# Reshaping a minibinder against an acyl-CoA thioesterase

The target was an acyl-CoA thioesterase from Chromatiales, or possibly one domain of it: MKPFKYSFQVPFQELDPAGILFFARLFDHAHDAWAALMAQTGHSLKSLLEAGNYLIPLAHAEADYLHPLKLDDSICITVTPEAVGNSSLGFSYRFHKGEILCATARTTHVFVDRQTGKPVPVPKKLCRELGIHSS

The starting design was a 73-residue minibinder: SEEEFRAYLERRYDHVDMDYDPFFNVYKVTIGLPRIASILIVVPADAEDMEEQVDRAFEEFVERVAAKEAARR

Computed backbone of the complex, before any changes:
């Protein structure tokens, strides 16, 4: 399977006073990449909100910074799905400027029943579409 | 309150951002270690120990960051 890739250009309004991408904005770009991957699998946020029996809230995220992200840098995010638990999936994100790895991130998302809010198992069809072996 | 929680965070953390998610009724608290790492902590808005939850998660995060930095040397 080809890695899922998502690109953005660092905008002026997301810079800190030193001219570097504000740390909280990295997670927004990771979320955009995640949403695009999920849309590719047929589990788009729109589809889930309109008809789905479950929701996928973010439970946790961390990032590591290796090289500054500056104005007008063209950044490619490679998103890798990972198995975490029965009701949760992890995703790792590698932020590249060309061949330079500038940052990494990880998110954990929990699958919950829309009506009860209680954890539910990750759908097996989704695991297959993401290339994750759960059994 | 949200205002009191935000004031607590801003007094305690030099590099912090907080957003409220009304759909899930949670606060999303992002804390940065400049140029090194950051964490996003999700806290239920109705929790009685919101400040303690953030502080505990951040302390554990700092320990993980310190371990990663040592391995890079």
């Amino acid at each position: 399977m080809k890695p899922f890739k998502y690109s953005f250009q660092v905008p002026f309004q997301e810079l800190d006073p030193a001219g570097i991408l504000f740390f909280a904005r990295l997670f927004d770009h990771a979320h955009d990449a995640w949403a695009a991957l999920m849309a590719q699998t047929g589990h788009s946020l729109k589809s889930l909100l309109e008809a789905g029996n479950y929701l996928i809230p973010l439970a946790h995220a961390e990032a590591d910074y290796l090289h500054p992200l500056k104005l007008d840098d063209s950044i490619c995010i490679t998103v890798t799905p990972e198995a975490v638990g029965n009701s949760s999936l992890g995703f790792s994100y590698r932020f590249h400027k060309g061949e330079i790895l500038c940052a990494t991130a990880r998110t954990t998302h929990v699958f919950v029943d829309r009506q009860t809010g209680k954890p539910v198992p990750v759908p097996k069809k989704l695991c297959r579409e993401l290339g994750i072996h759960s059994s | 309150s949200e205002e009191e929680f935000r004031a607590y965070l801003e007094r305690r953390y030099d590099h912090v951002d907080m957003d409220y998610d009304p759909f899930f009724n949670v606060y999303k608290v992002t804390i940065g270690l400049p140029r090194i790492a950051s964490i996003l902590i999700v806290v239920p808005a109705d929790a009685e120990d919101m400040e303690e939850q953030v502080d505990r998660a951040f302390e554990e995060f700092v320990e993980r960051v310190a371990a990663k930095e040592a391995a890079r040397r």

In the starting model, the binder's third strand paired with a target strand running from A59 to Y65. Beside it lay a target helix carrying F23, A24, R25 and F27. A binder loop reached target L55 and P57, while the binder's second helix faced the acidic target residues E62 and D64.

Each step made a few replacements in the baseline, the best design so far. All structures and changes in binding came from computation, not from measurement.

## The paired strands

Step 1 combined R35T and S38W. Binder R35 had formed a salt bridge with target D16 and touched I20. Binder S38 had nestled against target F23, F27 and Y65, hydrogen bonding to Y65 and, backbone to backbone, to A63. The variant was predicted to bind far less avidly than the baseline and was dropped. It could not be placed reliably on the target, perhaps because tryptophan overfilled the space around the serine.

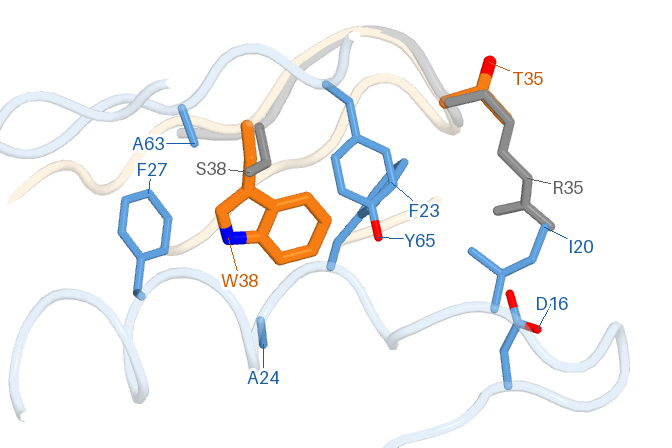
S38W and R35T, with old side chains in gray, new ones in orange, and target residues including D16, F23, F27 and Y65 in blue. The close-ups each come from a single predicted structure, whose polar contacts are dashed; the text follows the consensus of the predictions, so the two can differ.

Step 2 made I31M, I36L and F61Q. Binder I31 had grazed target F23, I36 had shared a backbone hydrogen bond with target Y65, and F61 had rested on target E62. With these replacements, the modelled binder held the target much less firmly, so the baseline stayed. No dependable complex emerged to show which was responsible.

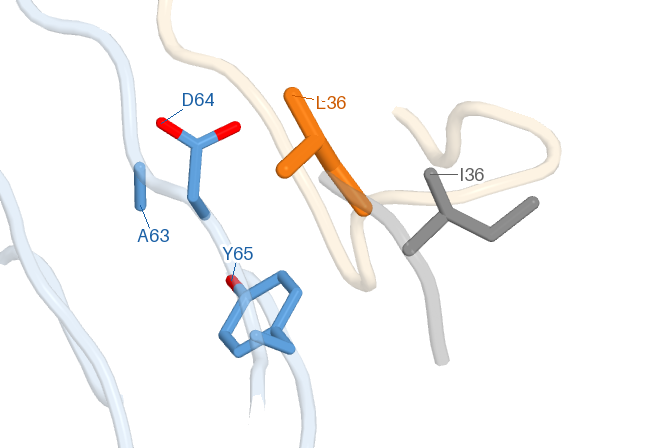
I36L, overlaid on the baseline's pose, beside target A63, D64 and Y65.

Step 3 tried I36F and A37E. Next to the backbone bond from binder I36 to target Y65, binder A37 had brushed target A63, D64 and Y65. The model suggested that the pair hindered recognition, and it was discarded. Binder F36 kept the backbone bond, but E37 sat close to target E62 and D64, making charge repulsion a likely cause. Binder S38 also lost its packing against target F23 and F27.

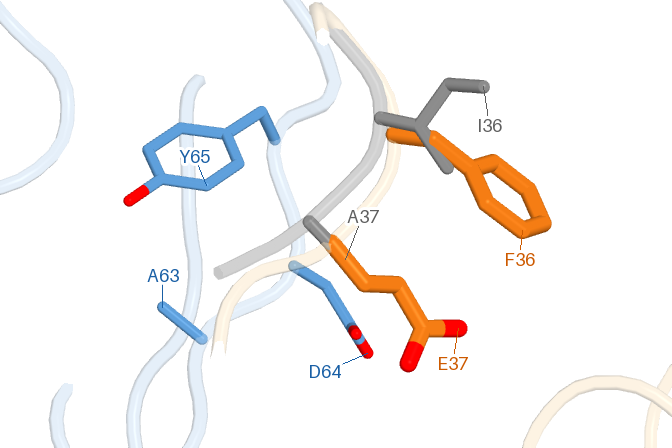
A37E and I36F beside target A63, D64 and Y65.

Step 4 paired L40F with K68Y. Binder L40 had fitted against target F27, L58 and A61, with a backbone bond to A61, and binder K68 had made a salt bridge with target D64. Set against the baseline, the variant's computed binding was far inferior, and it was dropped. There was no trustworthy structure to inspect, though crowding by the phenyl ring and loss of the positive charge were both plausible causes.

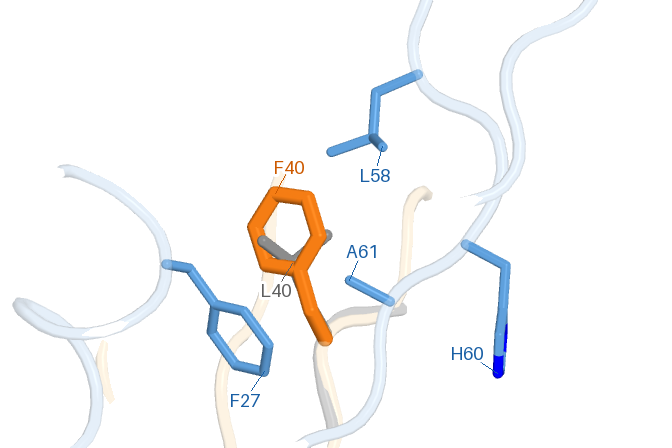
L40F, overlaid on the baseline's pose, among target F27, L58, H60 and A61.

## Across the binder's sheet and loops

Step 5 introduced D17Y, D19L and R35G. Binder D17 had touched target A24, D19 had no regular partner, and R35 had engaged target D16 and I20. With these in place, predicted binding was about the same, and the baseline stood. Binder Y17 reached target F22 as well as A24, G35 only skimmed target Y65, and S38 lost its packing with target F27. Either the salt bridge to target D16 mattered little, or gains offset losses.

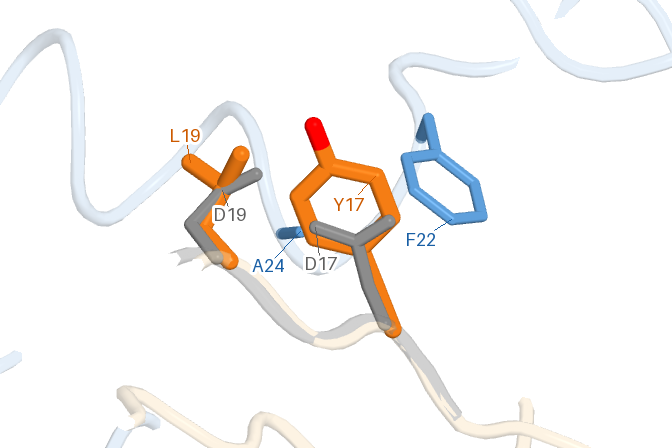
D17Y and D19L with target F22 and A24.

Step 6 made F23Y, I39A and F61I. The binder's own F23 had leaned on target L55, its I39 on target H60 and E62, and its F61 on target E62. The predicted effect was to weaken binding greatly, and none was kept. The model found no reliable arrangement. Shrinking binder residues 39 and 61 together may have removed support along the target strand.

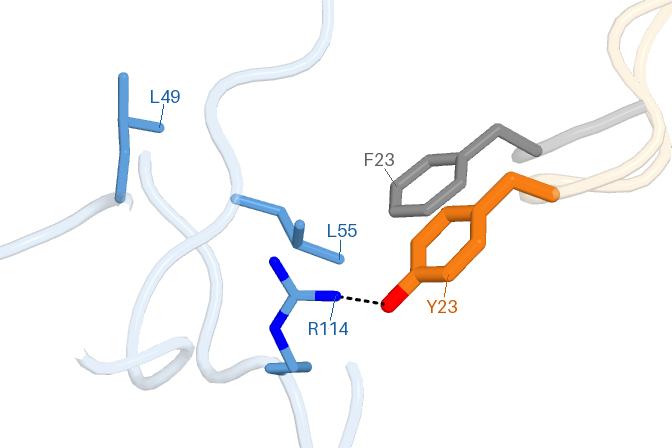
Binder F23Y near target L49, L55 and R114.

Step 7 combined D17E and S38A. Binder D17 had touched target A24, while S38 had sat among target F23, F27 and Y65, hydrogen bonding to A63 and Y65. This variant was expected to bind more avidly, and it became the baseline. The longer E17 formed a salt bridge with target R25. Binder A38 gave up the hydrogen bond to target Y65 and the contact with F23, but kept its backbone bond and its packing against F27 and Y65. The charge pair, a methyl group suited to aromatic surroundings, or both could have helped.

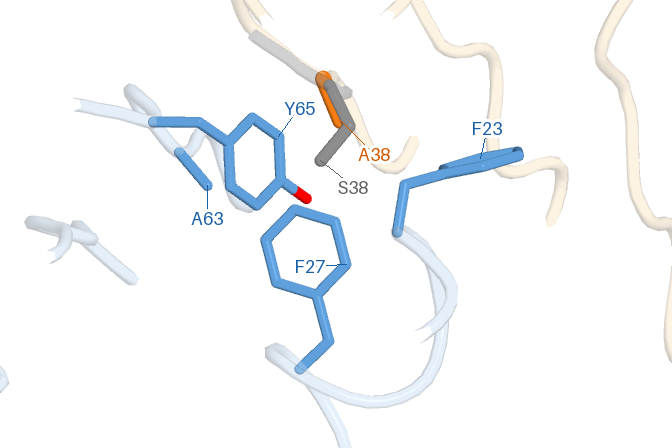
S38A among target F23, F27, A63 and Y65.

## The rim of the interface

Step 8 tried F23S and R64F. Binder F23 had covered target L49 and L55, and R64 had made a salt bridge with target E62. With these replacements, the binder was predicted to hold the target less firmly, so both were rejected. Binder S23 made no lasting contact, and F64 hardly reached target E62. Losing either the hydrophobic cover or the charge pair could have explained the decline.

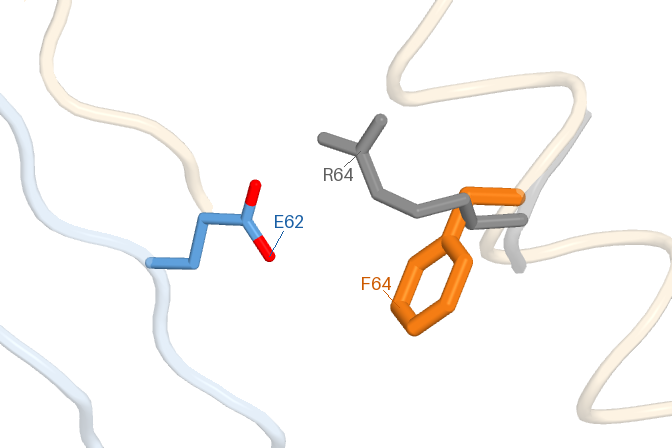
R64F beside target E62.

Step 9 made H15R and V42D. Binder H15 had lain against target F23, and V42 against target A59. The model suggested that the pair hindered recognition, leaving the baseline unchanged. Both contacts survived, and new ones included a salt bridge from binder R15 to target D16. However, binder E17 lost target R25, and binder L40 lost target L58. Those losses, or the cost of holding a charge against alanine, may have outweighed the gains.

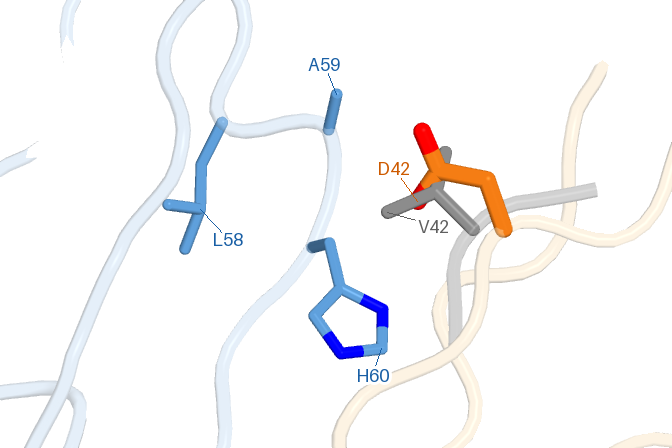
V42D near target L58, A59 and H60.

Step 10 introduced E17Y and V42N. Binder E17 had paired with target R25, and V42 had touched target A59. Compared with the baseline, computed binding was inferior, and the variant was set aside. Binder Y17 traded the salt bridge for packing against target F22 and A24, while N42 traded its packing for a hydrogen bond to the backbone of target L58. Either exchange may have been unfavorable. In step 5, tyrosine had displaced no such salt bridge.

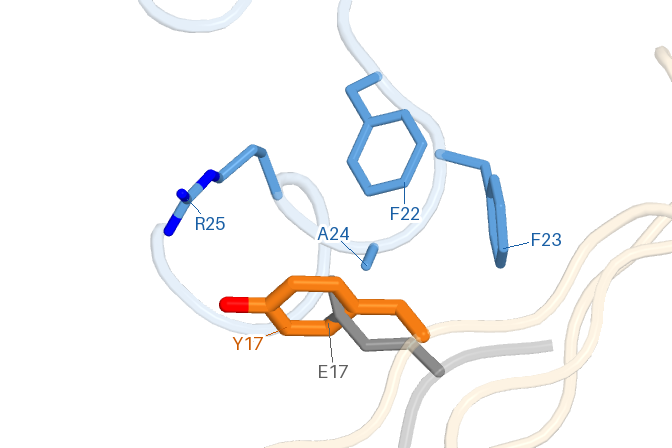
E17Y beside target F22, F23, A24 and R25.

## The aromatic patch and the neighboring strand

Step 11 combined D19V, G32A and A57E. Binder G32 had only grazed target F23, and neither D19 nor A57 had a consistent target contact. With these in place, predicted binding was stronger, and all three joined D17E and S38A in the baseline. Binder A32 now packed against target F23, whereas V19 still had no partner and E57 merely brushed target H60. The added methyl group may have filled a gap, although G32A was never tested alone.

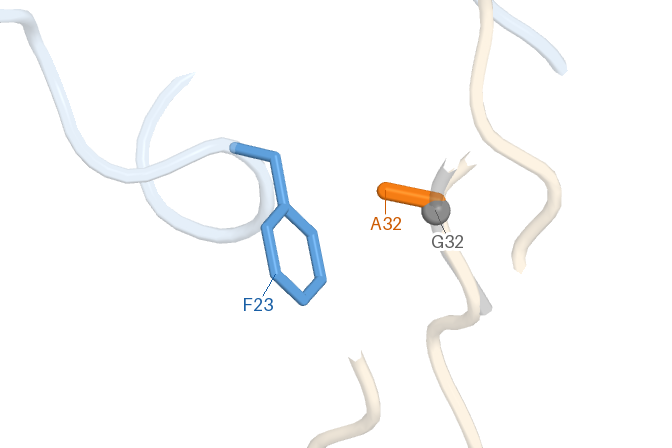
G32A beside target F23.

Step 12 paired R35G with L40I. By then binder R35 only skimmed target A18, I20 and Y65, while L40 still fitted against target F27, L58 and A61. The computed effect was to weaken binding, and neither was kept. Binder I40 retained the same partners and backbone bond, and G35 grazed target Y65, so the contacts explained little. Since R35G had been tolerated in step 5, isoleucine's different branching was the likelier cause.

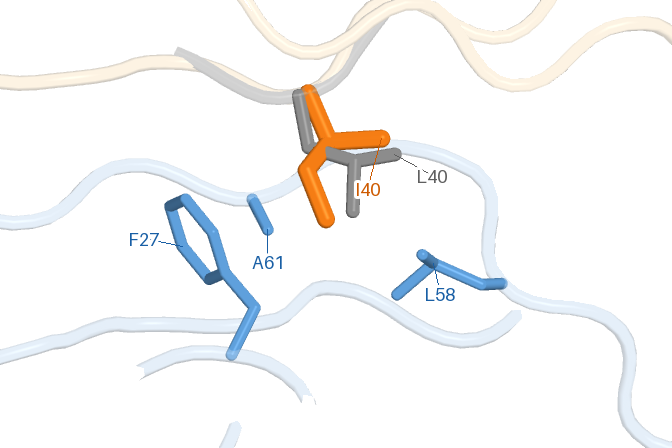
L40I among target F27, L58 and A61.

Step 13 made R12Q, I39V and E69Q. Of these binder residues, only I39 had steadily touched the target, at H60 and E62. The variant was predicted to bind about as well as the baseline, which was retained. Binder V39 kept target E62 but lost H60, suggesting that a small trim there was tolerable.

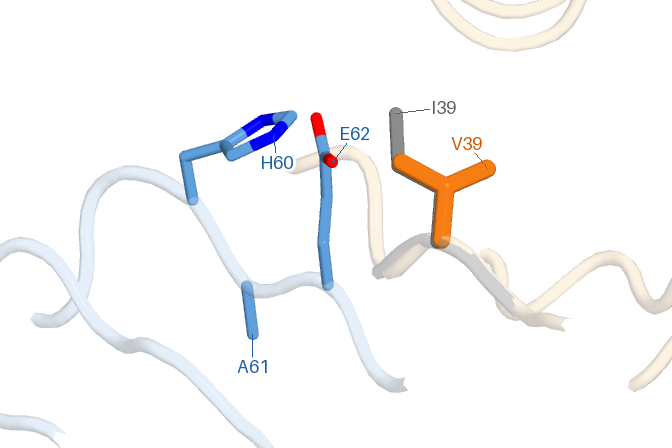
I39V beside target H60, A61 and E62.

Step 14 tried F24M, I39V and F61Y. Binder F24 had rested on target L55 and P57, I39 on target H60 and E62, and F61 on target E62. The modelled binder held the target far less firmly and was discarded. Binder M24 kept its partners and Y61 added a hydrogen bond to the backbone of target A63, but V39 made only glancing contacts. Given step 13, the cost probably came from F24M, F61Y or their combination with valine, though the contacts did not explain its size.

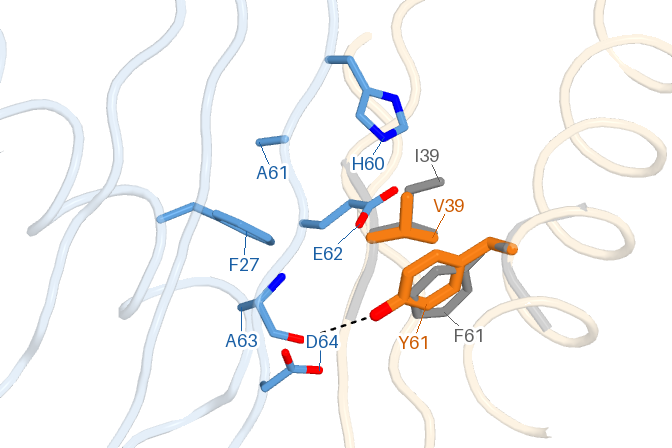
I39V and F61Y with target F27 and H60 through D64.

Step 15 introduced A38W and V42M. Binder A38 had tucked against target F27 and Y65, with a backbone bond to A63, and binder V42 had touched target A59. The model suggested that the pair severely hindered recognition, so the baseline stayed. No convincing bound structure appeared. As in step 1, tryptophan at binder position 38 probably left the strands too little room to pair.

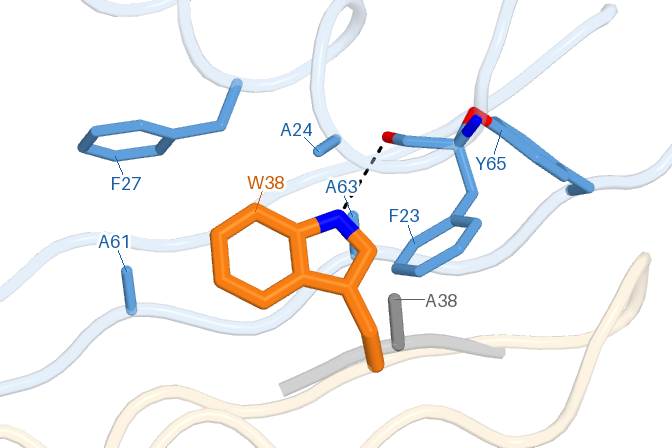
A38W among target F23, A24, F27, A61, A63 and Y65.

Step 16 combined D14P, I39V and E69Q. Binder I39 had contacted target H60 and E62, while D14 and E69 had no stable target partners. Set against the baseline, predicted binding was essentially indistinguishable, and the variant was not adopted. Binder V39 again packed against target E62 alone, which appeared to be enough.

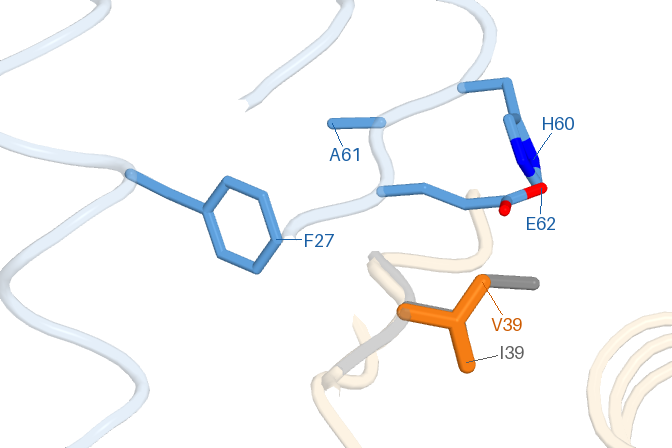
I39V near target F27, H60, A61 and E62.

## The interface as a whole

The best design carried D17E, D19V, G32A, S38A and A57E. It had a confidently modelled interface and was predicted to bind better than the start.

Its sequence was: SEEEFRAYLERRYDHVEMVYDPFFNVYKVTIALPRIAAILIVVPADAEDMEEQVDREFEEFVERVAAKEAARR

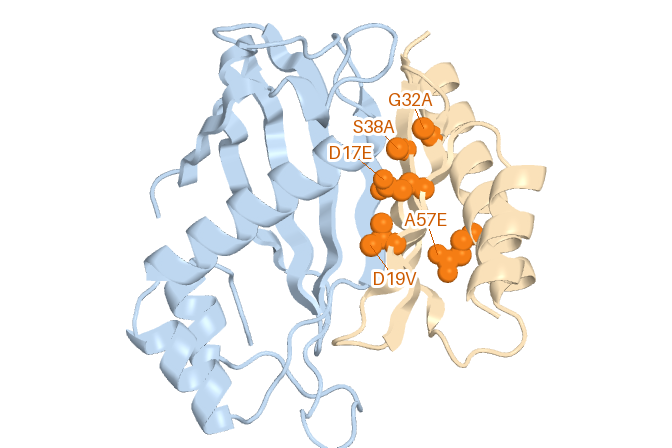
The whole final complex, with the target in pale blue, the binder in pale orange, and side chains that differ from the start as orange spheres.

Because replacements always came in groups, the preferences at single positions remained inferences. The predictions favored a binder strand whose residues 36, 38 and 40 made backbone bonds to target Y65, A63 and A61. Around target F23 and F27, they favored closely fitting nonpolar side chains: alanine at binder positions 32 and 38 and leucine at 40, alongside the original H15 and T30. Elsewhere on the binder, the best results came with isoleucine or valine at 39, valine at 42, and phenylalanine at 23, 24 and 61.

The predictions also favored complementary charges, with binder E17 facing target R25 and binder R64 and K68 facing target E62 and D64. They disfavored binders with bulky rings at 38 or 40, an acid at 37 beside the target's acidic strand, or polar residues in place of the hydrophobic ones at 23 and 42.